# Nanobody swaps against a Bacillaceae TNase-like protein

The target is a TNase-like domain-containing protein from Bacillaceae. Its site spans helices and loops, mixing hydrophobic side chains with acidic and other polar groups. All structures and binding outcomes here are computed, not measured.

Target sequence: MTDSLTAETPPEELSGGDYQKGVVTYVVDGDTFDVKLENGKTERIRPILVNAPEICHKSSPSACEAEPYGDEAADFTKDLLEGETVYLEQDVSERDPYDRLLAYVYLENGQMYQELILSEGLVEVSVYEPDIKYQSHLEKIEQKINKSTTHH

Starting nanobody: QVQLVESGGGLVQAGGSLRLACIASGRRASKYMMAWFRQAPGKEREFVAAITAVRLITYYGESVKGRFTISRDNAKNTVYLQMNRLKPEDTAVYFCAAGLPNVLLYALPSGYDFWGQGTQVTVSS

Numbering is sequential along each chain, not by an antibody scheme. Swaps are always in the binder.

## Step 1: position 53

Introduced into the starting design, alanine 53 to glycine produces a predicted gain in binding. This CDR2 residue keeps its backbone hydrogen bond to target Glu120. Binder Val54 gains contact with target Phe76, while binder Arg27 loses its salt bridge to target Glu84. Glycine's small size and flexibility may help the loop settle. The swap is kept.

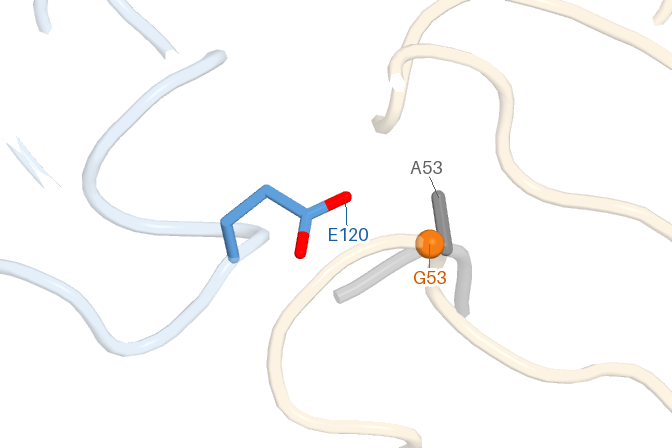
Alanine 53 to glycine beside target Glu120, with the old side chain gray, the new orange and the target blue. Dashes in these pictures mark polar contacts in a single prediction; only those that persist from model to model count as bonds in the text.

## Step 2: position 30

With serine 30 to alanine, interaction with the target is expected to be essentially unaffected. This CDR1 serine only grazes target Asp79 and alanine makes no lasting contact, so the hydroxyl appears dispensable. The swap is not kept.

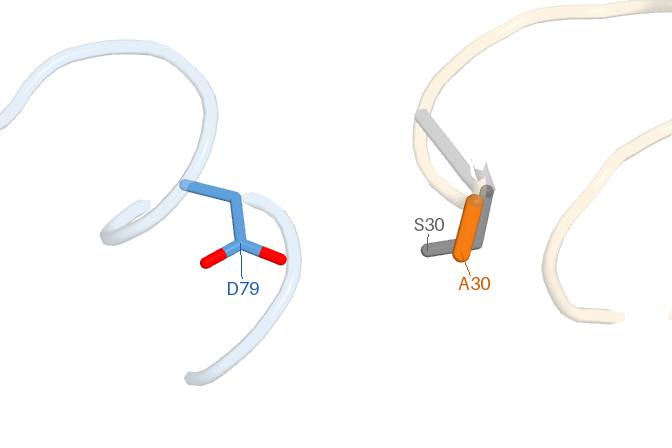
Serine 30 to alanine beside target Asp79.

## Step 3: position 103

The valine 103 to tryptophan variant loses much of its predicted affinity. In CDR3, valine nestles against target Ser119, Ile141, Lys144 and Ile145, with a backbone hydrogen bond to Ser119. Tryptophan loses both Ser119 and Ile145, suggesting that its ring is too bulky to sit as closely. Valine stays.

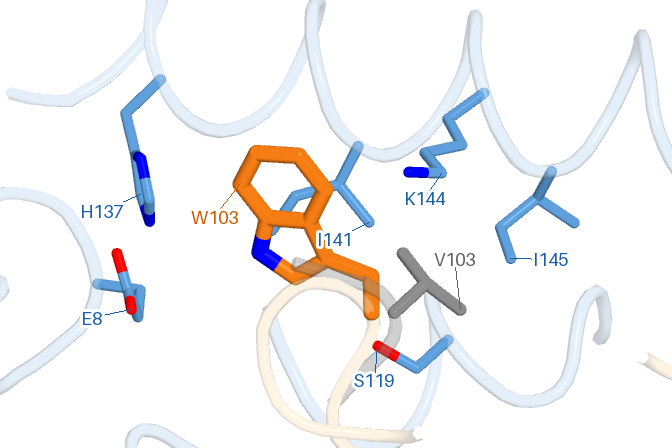
Valine 103 to tryptophan among target Ser119, Ile141, Lys144 and Ile145.

## Step 4: positions 103 and 106

Introduced together, valine 103 to proline and tyrosine 106 to aspartate produce a large predicted loss in binding. Proline, which has no amide hydrogen, loses the bond to target Ser119, and its backbone bonds to target Lys144 instead. Aspartate replaces tyrosine's packing on that lysine with a salt bridge, while binder Leu100 leaves target Gln111 and Leu116. CDR3 probably shifts, though neither swap can be blamed alone. Both are dropped.

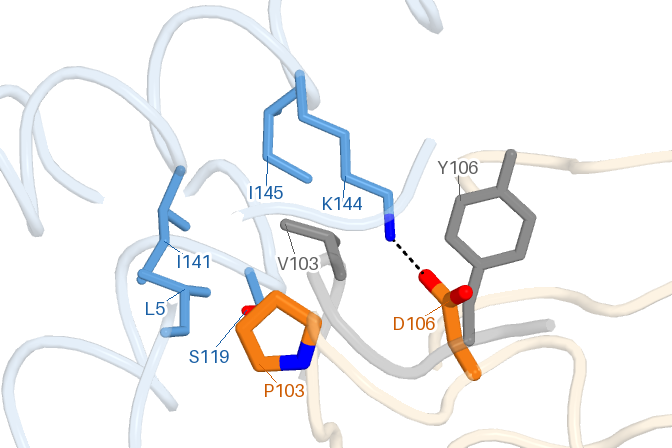
Valine 103 to proline and tyrosine 106 to aspartate near target Ser119, Ile141 and Lys144.

## Step 5: position 52

With threonine 52 to tyrosine, interaction is predicted to be strongly disfavoured. This CDR2 threonine lightly brushes target Ser119 and Glu120. The variant has no reliable pose, so crowding by the aromatic ring is only an inference. Threonine stays.

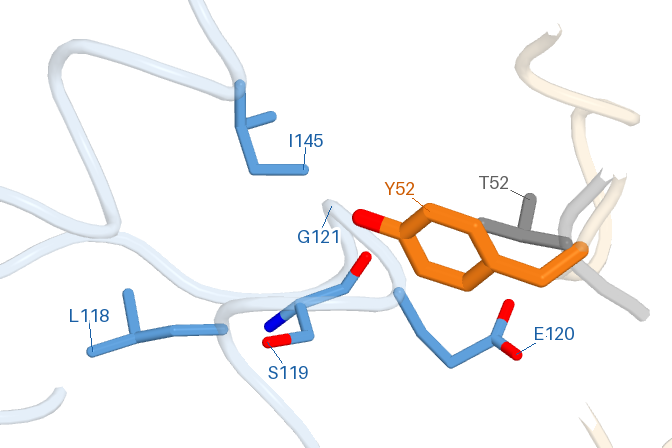
Threonine 52 to tyrosine, overlaid on the earlier pose near target Ser119 and Glu120.

## Step 6: position 28

The arginine 28 to lysine variant gains predicted affinity. In the best design so far, this CDR1 arginine only skims target Lys78 and Asp79. Lysine rests against Asp79 and hydrogen-bonds to its backbone, perhaps because its smaller charged tip fits better. Binder Lys31 also bonds to that backbone, and binder Asn102 to target Gln111 and Glu115, although binder Tyr59 leaves target Ser148. Lysine is carried forward.

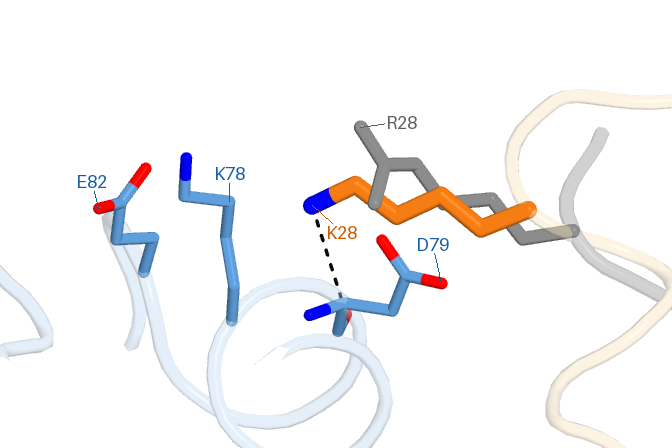
Arginine 28 to lysine beside target Lys78, Asp79 and Glu82.

## Step 7: positions 55 and 105

Introduced into the best design so far, arginine 55 to methionine and leucine 105 to asparagine produce a predicted loss in binding. In CDR2, methionine preserves packing against target Tyr69, Gly121 and Leu122, but trades the hydrogen bond to Gly121 for a backbone bond to target Glu120. Binder position 105, in CDR3, makes only glancing contact either way. Binder Asn102 loses its bonds to target Gln111 and Glu115, which may contribute. The swaps' effects cannot be separated, and both are dropped.

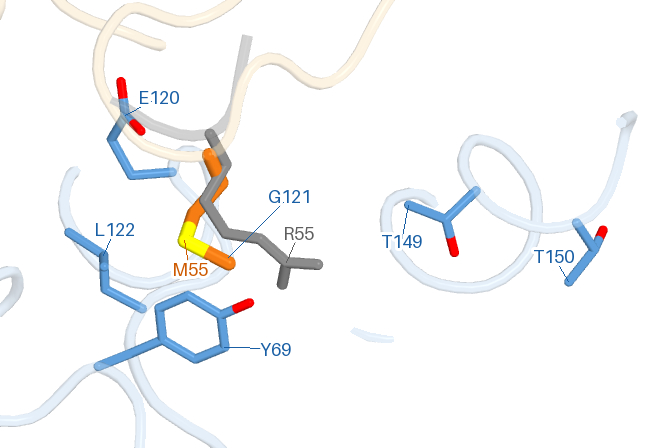
Arginine 55 to methionine among target Tyr69, Glu120, Gly121 and Leu122.

## Step 8: position 100

With leucine 100 to threonine, modelled interaction is strongly disfavoured. This CDR3 leucine lies against target Leu80 and Leu116. The shorter, polar threonine hydrogen-bonds to target Gln111 but no longer reaches Leu80, suggesting that hydrophobic coverage matters more here than the added bond. Leucine stays.

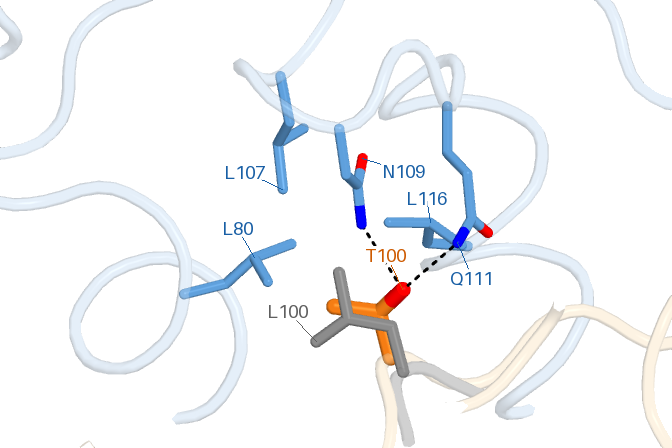
Leucine 100 to threonine among target Leu80, Gln111 and Leu116.

## Step 9: position 101

The proline 101 to tyrosine variant loses predicted affinity sharply. Proline sits against target Phe76 and Glu120, whereas tyrosine moves to target Ser119 and bonds to its backbone. Its CDR3 neighbours also change: Leu100 loses target Leu116, and Asn102 its bond to target Gln111. Proline's compact, rigid ring probably shapes the loop, and it is retained.

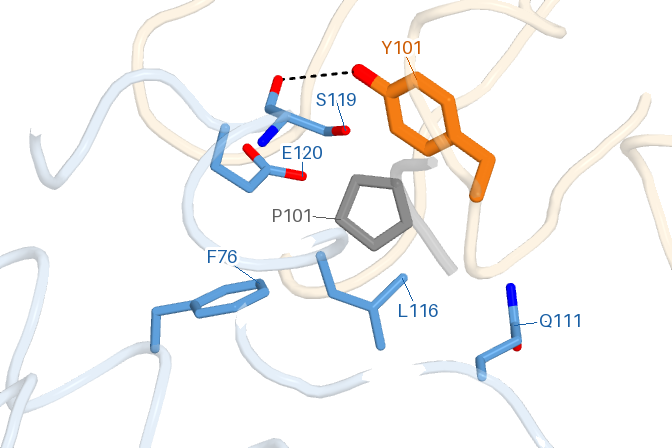
Proline 101 to tyrosine among target Phe76, Ser119 and Glu120.

## Step 10: position 52

Introducing threonine 52 to arginine produces a large predicted loss in binding. Threonine's light contact with target Glu120 might seem to invite a positive charge, yet the variant cannot be placed with confidence. As with tyrosine, bulk is a plausible cause. The swap is discarded.

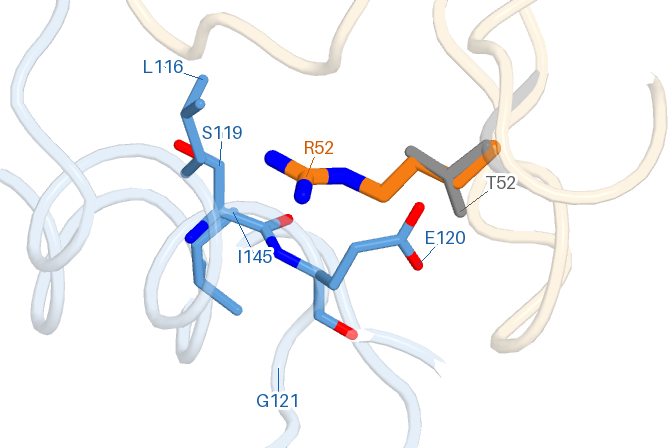
Threonine 52 to arginine, overlaid on the earlier pose near target Ser119, Glu120 and Gly121.

## Step 11: positions 34 and 102

With methionine 34 to isoleucine and asparagine 102 to lysine, interaction is predicted to be favoured. Position 34, in CDR1, has no lasting target contact in either form. In CDR3, lysine keeps the hydrogen bond to target Gln111 and lies along target Glu115 and Leu116. The bond to Glu115 goes, but a positive charge may suit that acidic neighbour. Binder Lys28 gains a salt bridge to target Asp79 as binder Lys31 lets go of it, and binder Tyr59 bonds to target Ser148 again. Both swaps are kept, with neither credited alone.

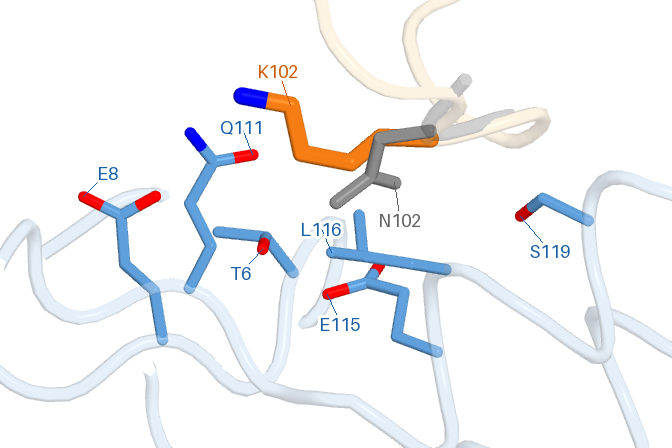
Asparagine 102 to lysine among target Gln111, Glu115 and Leu116.

## Step 12: positions 28 and 53

The variant combining lysine 28 to arginine and glycine 53 to aspartate loses much of its predicted affinity. Beforehand, lysine pairs with target Asp79 and glycine's backbone bonds to target Glu120; afterwards, no dependable pose emerges. Aspartate could crowd or repel Glu120, but the arginine also reverses an earlier gain. Neither swap is kept.

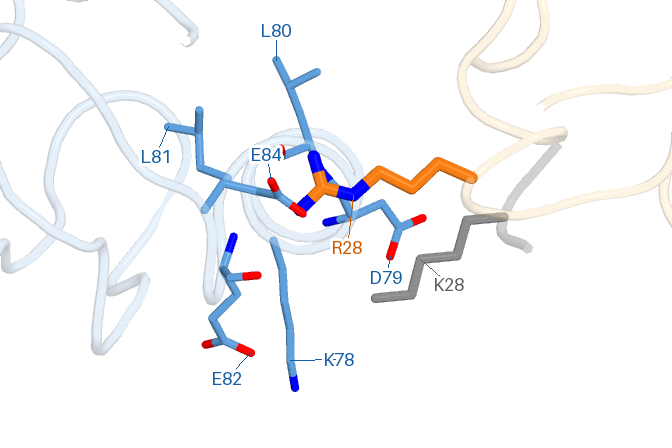
Lysine 28 to arginine, overlaid on the earlier pose near target Lys78, Asp79 and Leu80.

## Step 13: positions 29 and 102

Introduced together, alanine 29 to leucine and lysine 102 to asparagine produce essentially no net change in predicted binding. Position 29, in CDR1, makes no steady contact either way. Asparagine restores the hydrogen bond to target Glu115, and binder Lys31 returns to target Asp79 as binder Lys28 loses its salt bridge. These arrangements appear comparable, which cautions against crediting step 11 to lysine alone. The best design so far is unchanged.

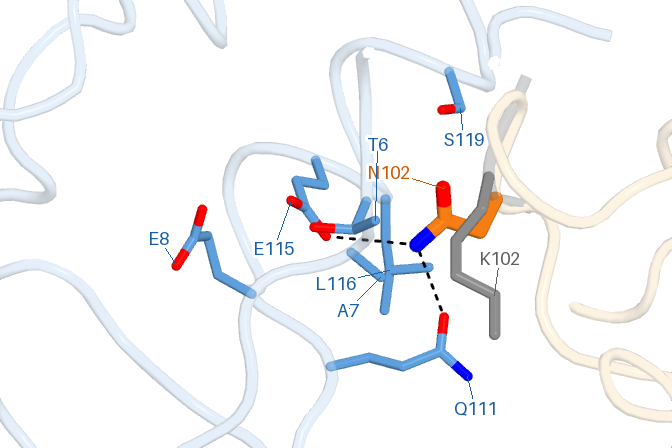
Lysine 102 to asparagine among target Gln111, Glu115 and Leu116.

## Step 14: position 52

With threonine 52 to arginine, now alongside binder Ile34 and Lys102, modelled interaction is again strongly disfavoured. Threonine sits just within reach of target Ser119 and Glu120, while arginine yields no trustworthy pose. A residue with little contact may still have little room to grow. Threonine stays.

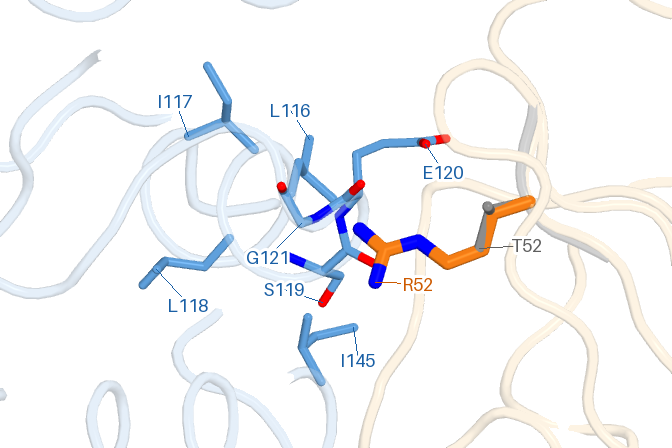
Threonine 52 to arginine, overlaid on the earlier pose near target Ser119, Glu120 and Ile145.

## Step 15: position 54

The valine 54 to proline variant loses predicted affinity heavily. This CDR2 valine contacts target Glu72, Glu120 and Leu122, with a backbone hydrogen bond to Glu120. Proline may remove that bond or bend the loop, but the pose is too uncertain to tell. Valine stays.

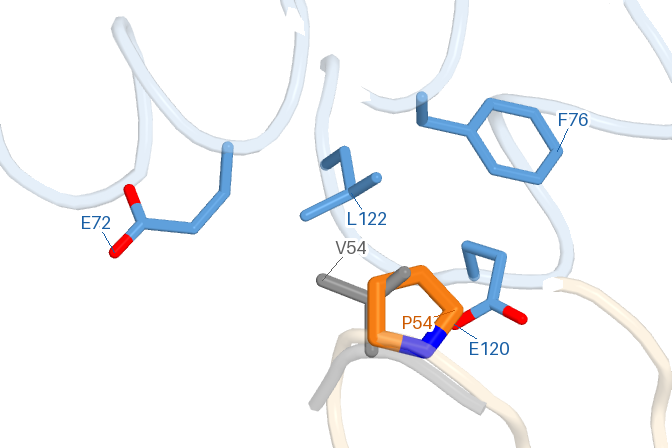
Valine 54 to proline, overlaid on the earlier pose near target Glu72, Phe76, Glu120 and Leu122.

## The final design

The best design overall comes from step 11. It carries arginine 28 to lysine, methionine 34 to isoleucine, alanine 53 to glycine and asparagine 102 to lysine. Its predicted binding is far better than the start's, and its interface is confidently modelled.

Final nanobody: QVQLVESGGGLVQAGGSLRLACIASGRKASKYMIAWFRQAPGKEREFVAAITGVRLITYYGESVKGRFTISRDNAKNTVYLQMNRLKPEDTAVYFCAAGLPKVLLYALPSGYDFWGQGTQVTVSS

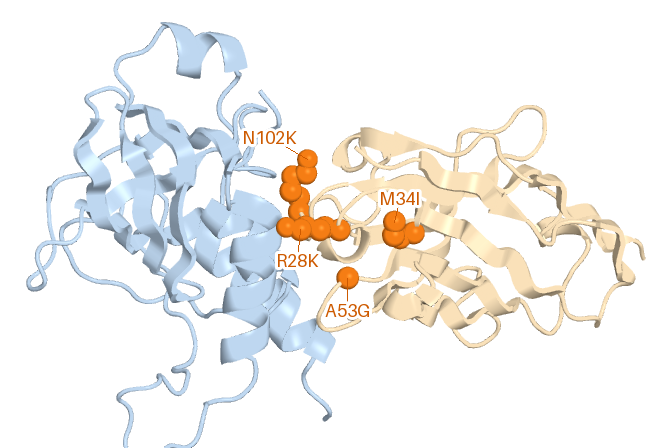
The final complex, with the target pale blue, the binder pale orange and side chains that differ from the start as orange spheres.

## What this target wants from a binder

The predictions favour a closely fitted, largely hydrophobic CDR3: Leu100 against target Leu80 and Leu116, Pro101 against target Phe76, and a compact Val103 against target Ile141 and Ile145, with its backbone bonded to target Ser119. Binder position 102 appears to accept lysine or asparagine, both bonding to target Gln111.

In CDR2, they favour small residues, Thr52 and Gly53, followed by Val54, with backbone bonds from the latter two to target Glu120. Binder Arg55, Ile57 and Tyr59 extend the interface to target Gly121, Ile145 and Ser148 respectively, though none is tested alone. In CDR1, they prefer lysine to arginine at position 28, beside target Asp79.

They argue against bulky residues at binder positions 52, 101 and 103, a short polar residue at 100, and proline at 54. Aspartate at 53 and proline at 103 are also suspect, though seen only in paired swaps. In CDR3, new polar bonds do not appear to repay lost hydrophobic packing.